A binder to this site on a bacterial ASCH domain-containing protein faced a mixed chemical problem. The surface combined strands, loops and a helix, and set nonpolar side chains, which favor burial, beside charged ones, which need water or a polar partner. The binder was a nanobody, numbered here sequentially along its chain rather than by an antibody convention.

Target sequence: MNHLVFLEPRAMELEKILSGVKTMIAKEFDPARSNGHSVRPGDRLYFLRNKDECDLRVKATVVRVVPLINCLNEDLSQTLKEMQPKLQLTEEQFDFWSTTKQVLLVEFVSAQKITPIHVASNKITDRSDWIAFEDFSLITE

Starting nanobody: QVQLQESGGGLVQAGGSLRLSCAVSGITVNLLFMYWYRQAPGKQRELVAIISTSGDTYYADSAKGRFTISRDNTKNTVYLQMDNLKPEDTAVYYCNALRRADQYWGQGTQVTVSS

A model of the two together, with the target as the first chain:
Amino acid sequence: MNHLVFLEPRAMELEKILSGVKTMIAKEFDPARSNGHSVRPGDRLYFLRNKDECDLRVKATVVRVVPLINCLNEDLSQTLKEMQPKLQLTEEQFDFWSTTKQVLLVEFVSAQKITPIHVASNKITDRSDWIAFEDFSLITE
Amino acid sequence: QVQLQESGGGLVQAGGSLRLSCAVSGITVNLLFMYWYRQAPGKQRELVAIISTSGDTYYADSAKGRFTISRDNTKNTVYLQMDNLKPEDTAVYYCNALRRADQYWGQGTQVTVSS
């Protein structure tokens, strides 16, 4: 399975991923989808800088997926703090995720630049920052 | 060193019950996020249930209403009570723990549900 992942440019996420310091990303854990997550070890991630970017420039491979549920007791905040060396969250991002009810932490390796692959904007109808796709023909022209 | 050991798997008829145990050593169990996963032959491992450090629980749709995750701090053990078992529940069940950034896995225990 392949995933389009739209990053937050204000947090310099693409730059952090390319430098190798950021090897983990957070997403909302949607229990209504596929038993609570759609990402699995071995899946491929394709990163875009933001929603306006049409070229896939970086790929990586998922190695670990950690589902977390938010406890009212700050247990999630401590876990996120321990994951910060990999997550590289800004203060604003940390505050957002530490108050999110259900979080999926996705760890990846082998982040590398690729020859840009153009995404056909007319084939991307979902406003989500994370889009699963099986075949590149579904998102390219 | 944190270690997990599953037990309680076996063969059961459809509609029956089993209780899986995950004995934890090396740390008190209430400091861990604890998970049950399962893997059927030829399929990918899937999440079954979570119990957080505070005792909050989550169940996958396939388990909801039939399975119960629980924790006994005096025995340092996490349980999965499985009721009204179906042939589709046949899998190897794995205990998994998260402490901070580190994960630990048990070896798995086989559950086989005959029709």

Every structure and every change in binding described here was computed, and none was confirmed by measurement. Each candidate was made from, and compared with, the best design so far, called the working design.

## Candidate 1: position 58

As far as predicted binding went, threonine in place of Tyr58 was strongly detrimental. In the starting design, this CDR2 tyrosine lay against the target's Phe29, Pro31 and Ile69. The candidate could not be placed reliably on the target, so its new contacts were unknown. Threonine was probably too short to cover that nonpolar patch.

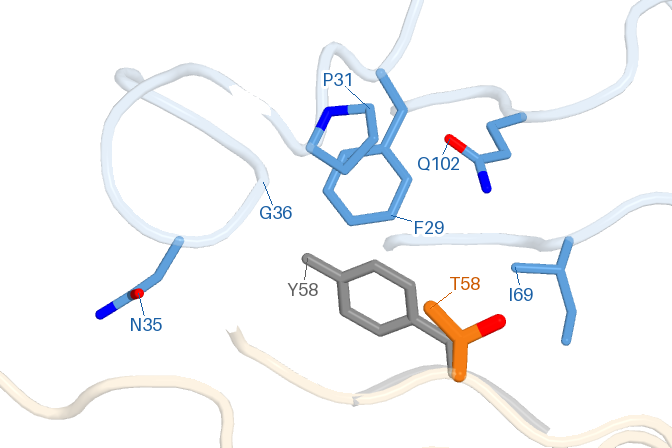
Threonine in place of Tyr58, overlaid on the earlier pose near target Phe29, Pro31 and Ile69, with the old side chain gray, the new one orange and target residues blue. In every panel, a dashed line is a polar contact in that particular model; the discussion ignores those that don't recur across predictions.

## Candidate 2: positions 33 and 100

Valine in place of Phe33, with asparagine in place of Arg100, rendered the binder far less potent in the prediction. The CDR1 phenylalanine had touched the target's Leu68, Cys71 and Asp75, and the CDR3 arginine had rested on its Glu82. The mutations removed a ring and a positive charge together, and no dependable pose emerged to separate their effects.

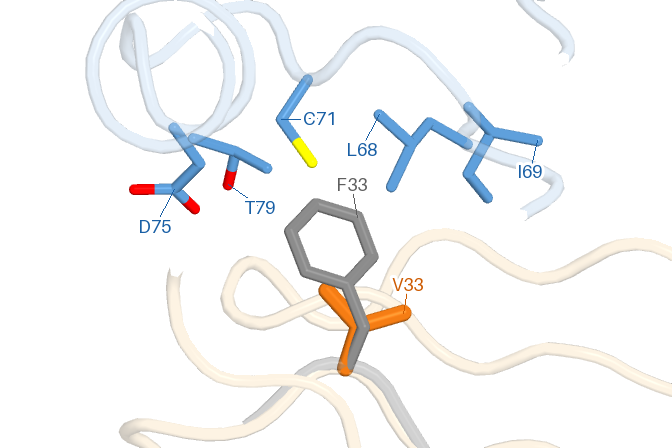
Valine in place of Phe33, overlaid on the earlier pose near target Leu68, Cys71 and Asp75.

## Candidate 3: positions 35 and 56

Glutamate was put in place of both Tyr35 and Asp56, and the computed outcome was a steep decline. Tyr35, in CDR1, had packed against the target's Pro67 and hydrogen-bonded to its backbone, whereas Asp56, in CDR2, only grazed the stretch from Ile69 to Leu72. The new pose was uncertain, but a charged glutamate cannot donate the phenol's hydrogen bond, making position 35 the likelier cause.

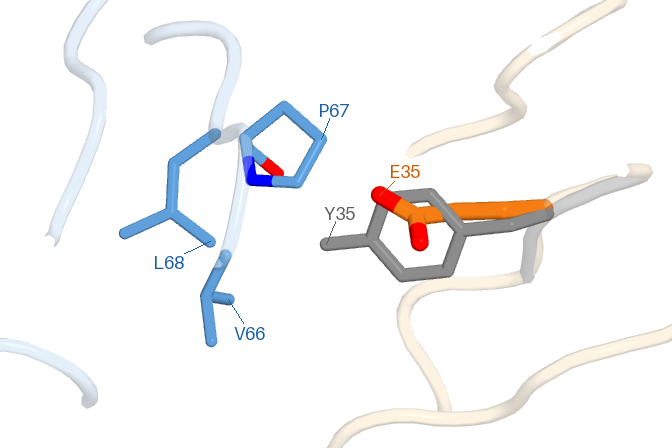
Glutamate in place of Tyr35, overlaid on the earlier pose near target Val66, Pro67 and Leu68.

## Candidate 4: position 53

For modelled binding, histidine in place of Thr53 was very harmful. This CDR2 threonine had formed a hydrogen bond with the target's Asp75, and without it no convincing complex was found. Histidine can also donate a hydrogen bond, but its bulkier ring may not have suited the spacing.

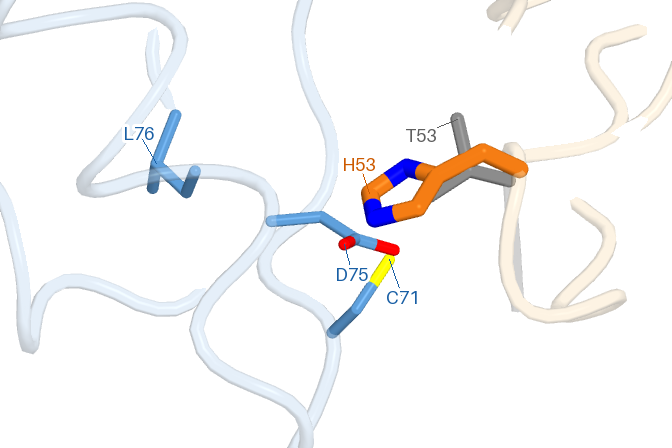
Histidine in place of Thr53, overlaid on the earlier pose near target Cys71, Asp75 and Leu76.

## Candidate 5: position 58

Arginine in place of Tyr58 left the binder with much lower predicted potency. The arrangement on the target was again unresolved. Since arginine is long, reach alone seemed insufficient: the target's Phe29, Pro31 and Ile69 presumably preferred a ring to a flexible, charged chain.

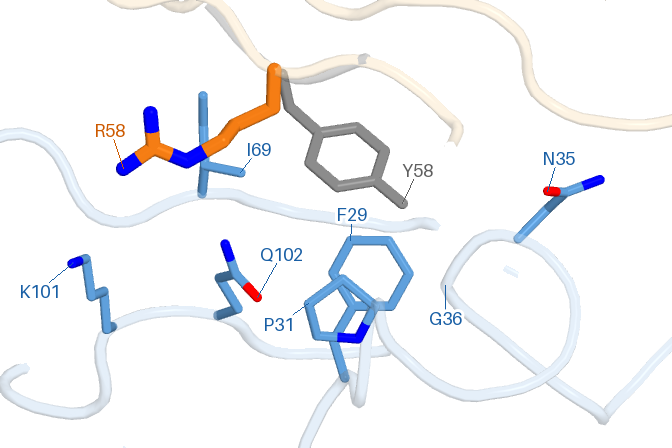
Arginine in place of Tyr58, overlaid on the earlier pose near target Phe29, Pro31 and Ile69.

## Candidate 6: positions 53 and 98

The binder received lysine in place of Thr53 and tyrosine in place of Leu98, and predicted binding fell sharply. Thr53 had bonded to the target's Asp75, while Leu98, in CDR3, had sat against its Val66. Lysine offered aspartate an opposite charge, yet no trustworthy pose resulted. Either larger side chain could have crowded the interface.

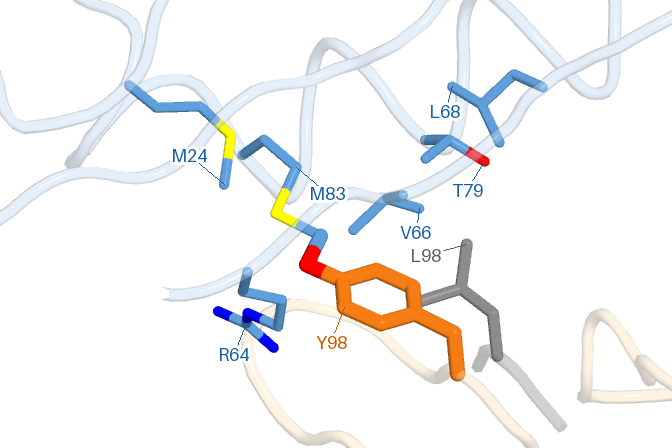
Tyrosine in place of Leu98, shown near target Val66, Leu68 and Met83.

## Candidate 7: position 50

In terms of computed binding, phenylalanine in place of Ile50 was highly unfavorable. The CDR2 isoleucine had packed against the target's Ile69, and the candidate had no well-defined pose. Both side chains are hydrophobic, so the difficulty probably lay in the size and shape of the ring.

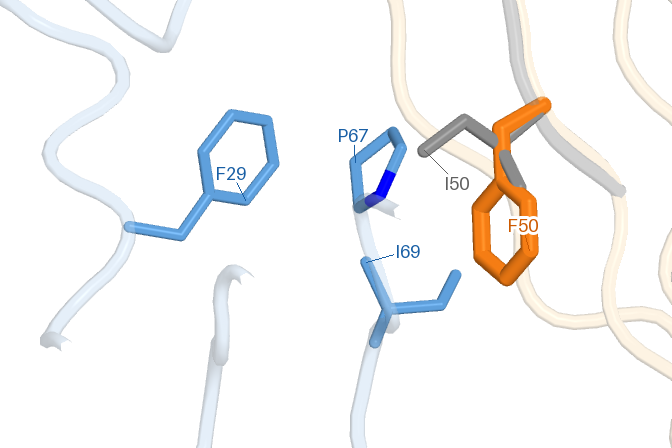
Phenylalanine in place of Ile50, overlaid on the earlier pose near target Phe29, Pro67 and Ile69.

## Candidate 8: positions 58 and 103

Glutamate in place of Tyr58, with alanine in place of Gln103, made the binder a far weaker partner in the model. Its position on the target was uncertain. A carboxylate would be a poor match for the nonpolar patch under Tyr58, but alanine also removed the CDR3 glutamine that met the target's Arg64, so the loss could not be assigned.

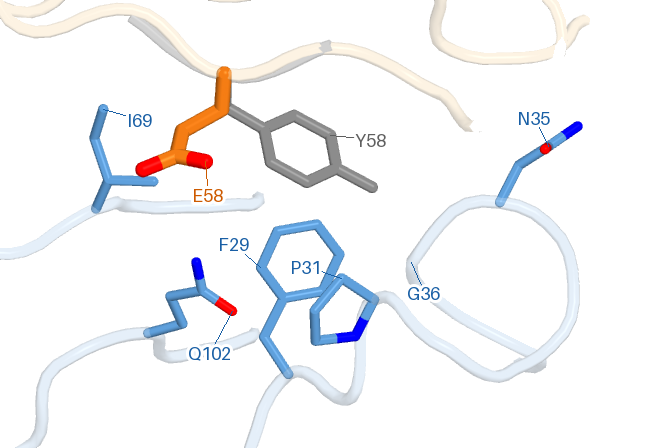
Glutamate in place of Tyr58, overlaid on the earlier pose near target Phe29, Pro31 and Ile69.

## Candidate 9: position 33

Valine was put in place of Phe33 on its own, and the result was a large predicted decline. With no reliable pose, one could only infer that valine was too small to maintain the packing around the target's Leu68 and Cys71. This mutation alone was thus enough to account for the second candidate's loss.

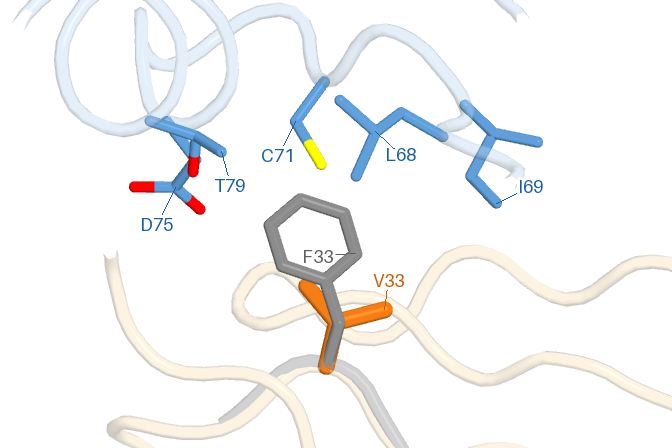
Valine in place of Phe33, overlaid on the earlier pose near target Leu68, Cys71 and Asp75.

## Candidate 10: positions 33 and 54

As far as modelled binding went, leucine in place of Phe33, with isoleucine in place of Ser54, was severely detrimental. Ser54, in CDR2, had only brushed the target's Cys71, Asn73 and Asp75. No credible complex was obtained. Leucine may have fitted poorly, or isoleucine may have been unwelcome at that largely polar edge.

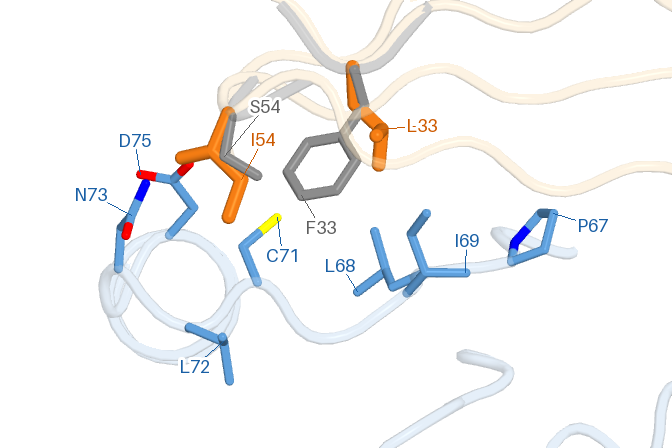
Leucine in place of Phe33 and isoleucine in place of Ser54, overlaid on the earlier pose near target Leu68, Cys71, Asn73 and Asp75.

## Candidate 11: position 57

Serine in place of Thr57 rendered the binder much less potent by prediction. This CDR2 threonine had made only glancing contact with the target's Ile69, yet removing one methyl group left the pose undetermined. The contacts did not explain so large an effect. The starting nanobody remained the working design.

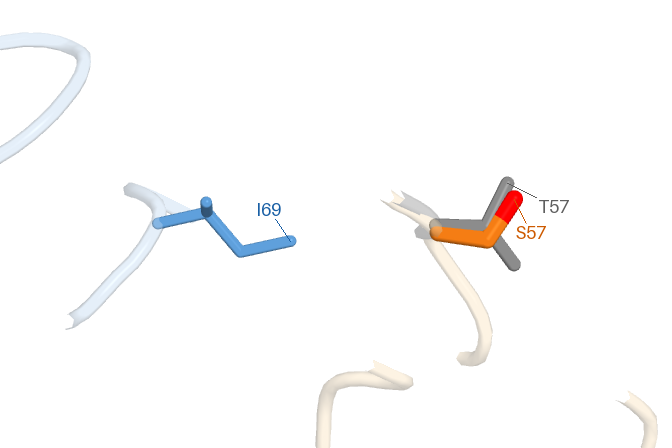
Serine in place of Thr57, overlaid on the earlier pose near target Ile69.

## Candidate 12: position 100

Lysine was put in place of Arg100, and the computed outcome was an improvement. Like arginine, it lay against the target's Glu82 and kept a positive charge near that acid. Its slimmer tip may have been easier to accommodate, although the unchanged contact gave no clear reason. This candidate became the working design.

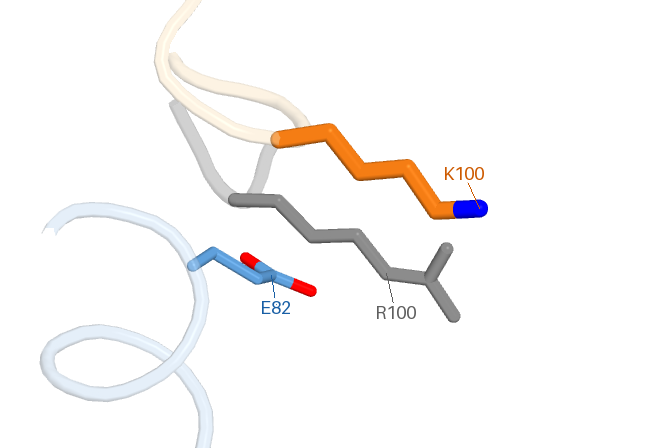
Lysine in place of Arg100, shown with target Glu82.

## Candidate 13: positions 56 and 98

For predicted binding, glycine in place of Asp56, with threonine in place of Leu98, was very damaging. In the working design, Asp56 rested on the target's Cys71, and Leu98 on its Val66 and Met83. The candidate found no settled pose. Threonine may have underfilled the hydrophobic contact, or glycine may have loosened CDR2. Neither was kept.

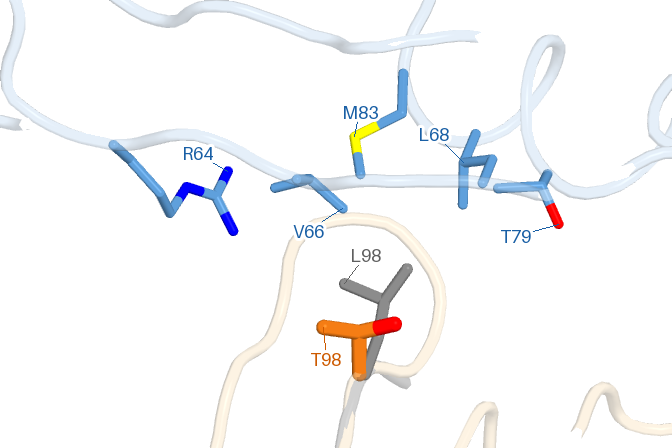
Threonine in place of Leu98, overlaid on the earlier pose near target Val66, Leu68 and Met83.

## Candidate 14: positions 33 and 56

Isoleucine in place of Phe33, with serine in place of Asp56, rendered the binder more potent in the model. Phe33 had packed on the target's Leu68, whereas isoleucine only skimmed Leu68 and Thr79, so a ring was evidently dispensable in this background. Serine kept the contact with Cys71 while removing a negative charge near the target's Glu74 and Asp75. That may have eased repulsion, though neither mutation was isolated. Both entered the working design.

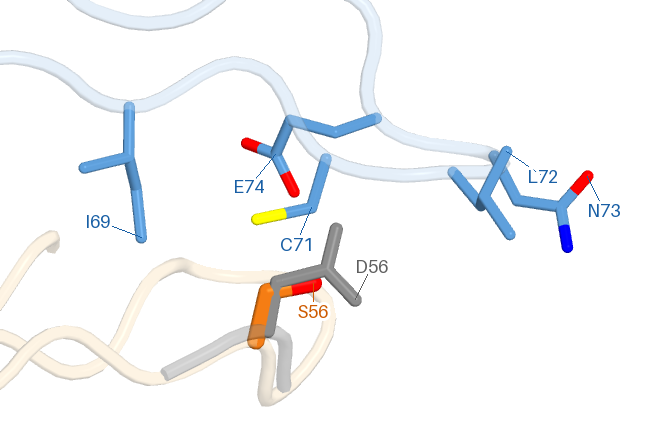
Serine in place of Asp56, shown near target Cys71, Leu72 and Glu74.

## Candidate 15: positions 56 and 58

The binder received asparagine in place of Ser56 and tryptophan in place of Tyr58, with essentially no change in predicted binding. Asparagine still met the target's Cys71 and added a hydrogen bond to the backbone of Leu72. Tryptophan retained tyrosine's packing on the target's Phe29 and Ile69, gaining Pro31 but losing Gln102. Another aromatic ring thus appeared acceptable, but the working design stayed as it was.

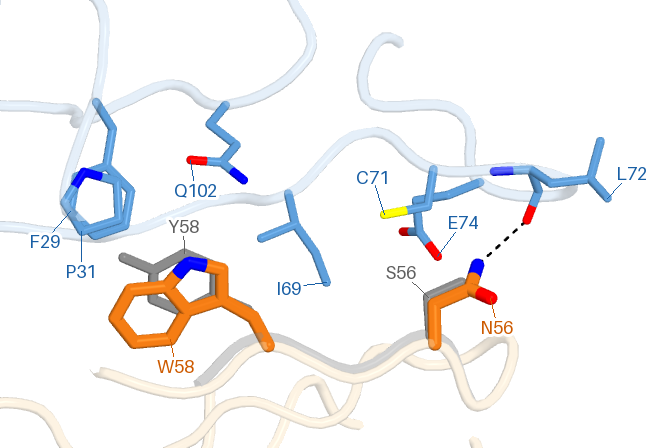
Tryptophan in place of Tyr58 and asparagine in place of Ser56, shown near target Phe29, Ile69, Cys71 and Leu72.

## Candidate 16: positions 54 and 100

As far as computed binding went, glutamate in place of Ser54, with glycine in place of Lys100, was beneficial. Position 54 traded a hydrogen bond to the target's Glu74 for packing on Leu72. Position 100 gave up its contact with Glu82 and instead bonded through its backbone to the target's Thr79, perhaps because glycine allowed a closer approach.

The whole pose also shifted. The binder's Ile33 gained packing on Cys71, and its Thr53 on Asp75, while framework Gln44 switched its hydrogen bond from the target's Arg40 to the backbone of Pro41. The binder's Leu47 lost contact with Phe29, and its Ser52 with Ile69. The gain could not be credited to either mutation alone, and both were kept.

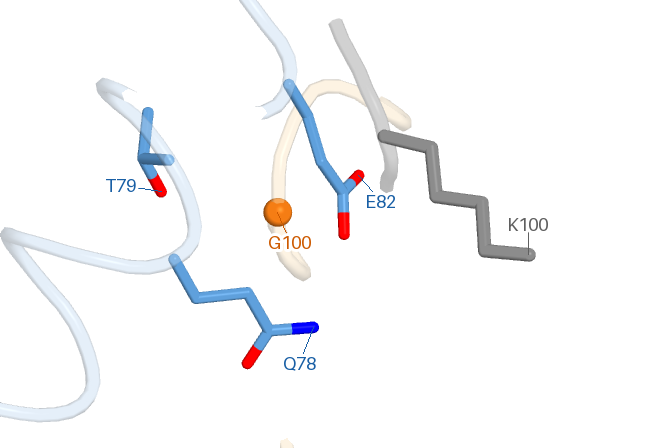
Glycine in place of Lys100, shown near target Gln78, Thr79 and Glu82.

## The resulting design

The best design overall was candidate 16, which differed from the start in carrying Ile33, Glu54, Ser56 and Gly100. It was predicted to bind far better, through a confidently modelled interface.

Final nanobody: QVQLQESGGGLVQAGGSLRLSCAVSGITVNLLIMYWYRQAPGKQRELVAIISTEGSTYYADSAKGRFTISRDNTKNTVYLQMDNLKPEDTAVYYCNALRGADQYWGQGTQVTVSS

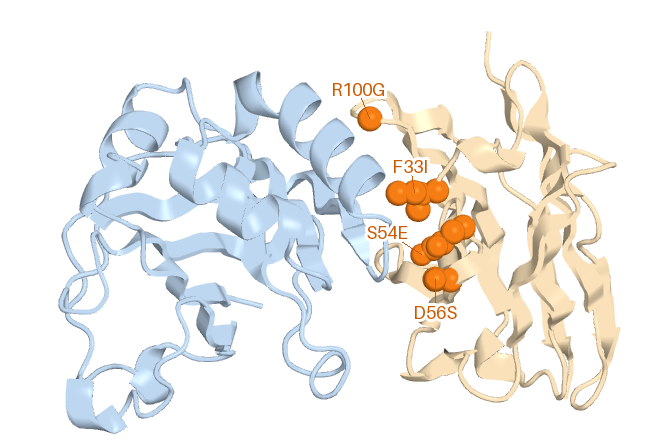
The final complex, with the target pale blue, the binder pale orange and the side chains that differ from the start as orange spheres.

## What the target asked of a binder

The predictions favored close nonpolar packing along the target strand from Val66 to Ile69. The binder supplied Leu98 against Val66, Tyr35 and framework Leu47 against Pro67, Ile50 against Ile69, and an aromatic ring at position 58 across Phe29 and Ile69. Hydrogen bonds surrounded this core, from the binder's Tyr35 and Gln44 to the target backbone, Thr53 to Asp75, and Gln103 to Arg64.

The favored changes lay around the core, mostly in pairs: isoleucine at 33 with an uncharged polar residue at 56, and glutamate at 54 with glycine at 100. In the final pose, the backbone of the binder's Gly100 and Ala101 bonded to the target's helical Thr79 and Glu82, with no need for a positive charge at 100. The binder's Asp102 remained near Glu82, a possible repulsion that went untested.

The predictions disfavored a small or charged residue at 58, phenylalanine at 50, histidine at 53, valine at 33 and even serine at 57. Replacements of Tyr35, Leu98 and Gln103 also fared badly, but only alongside other mutations, so the case for keeping them was less direct.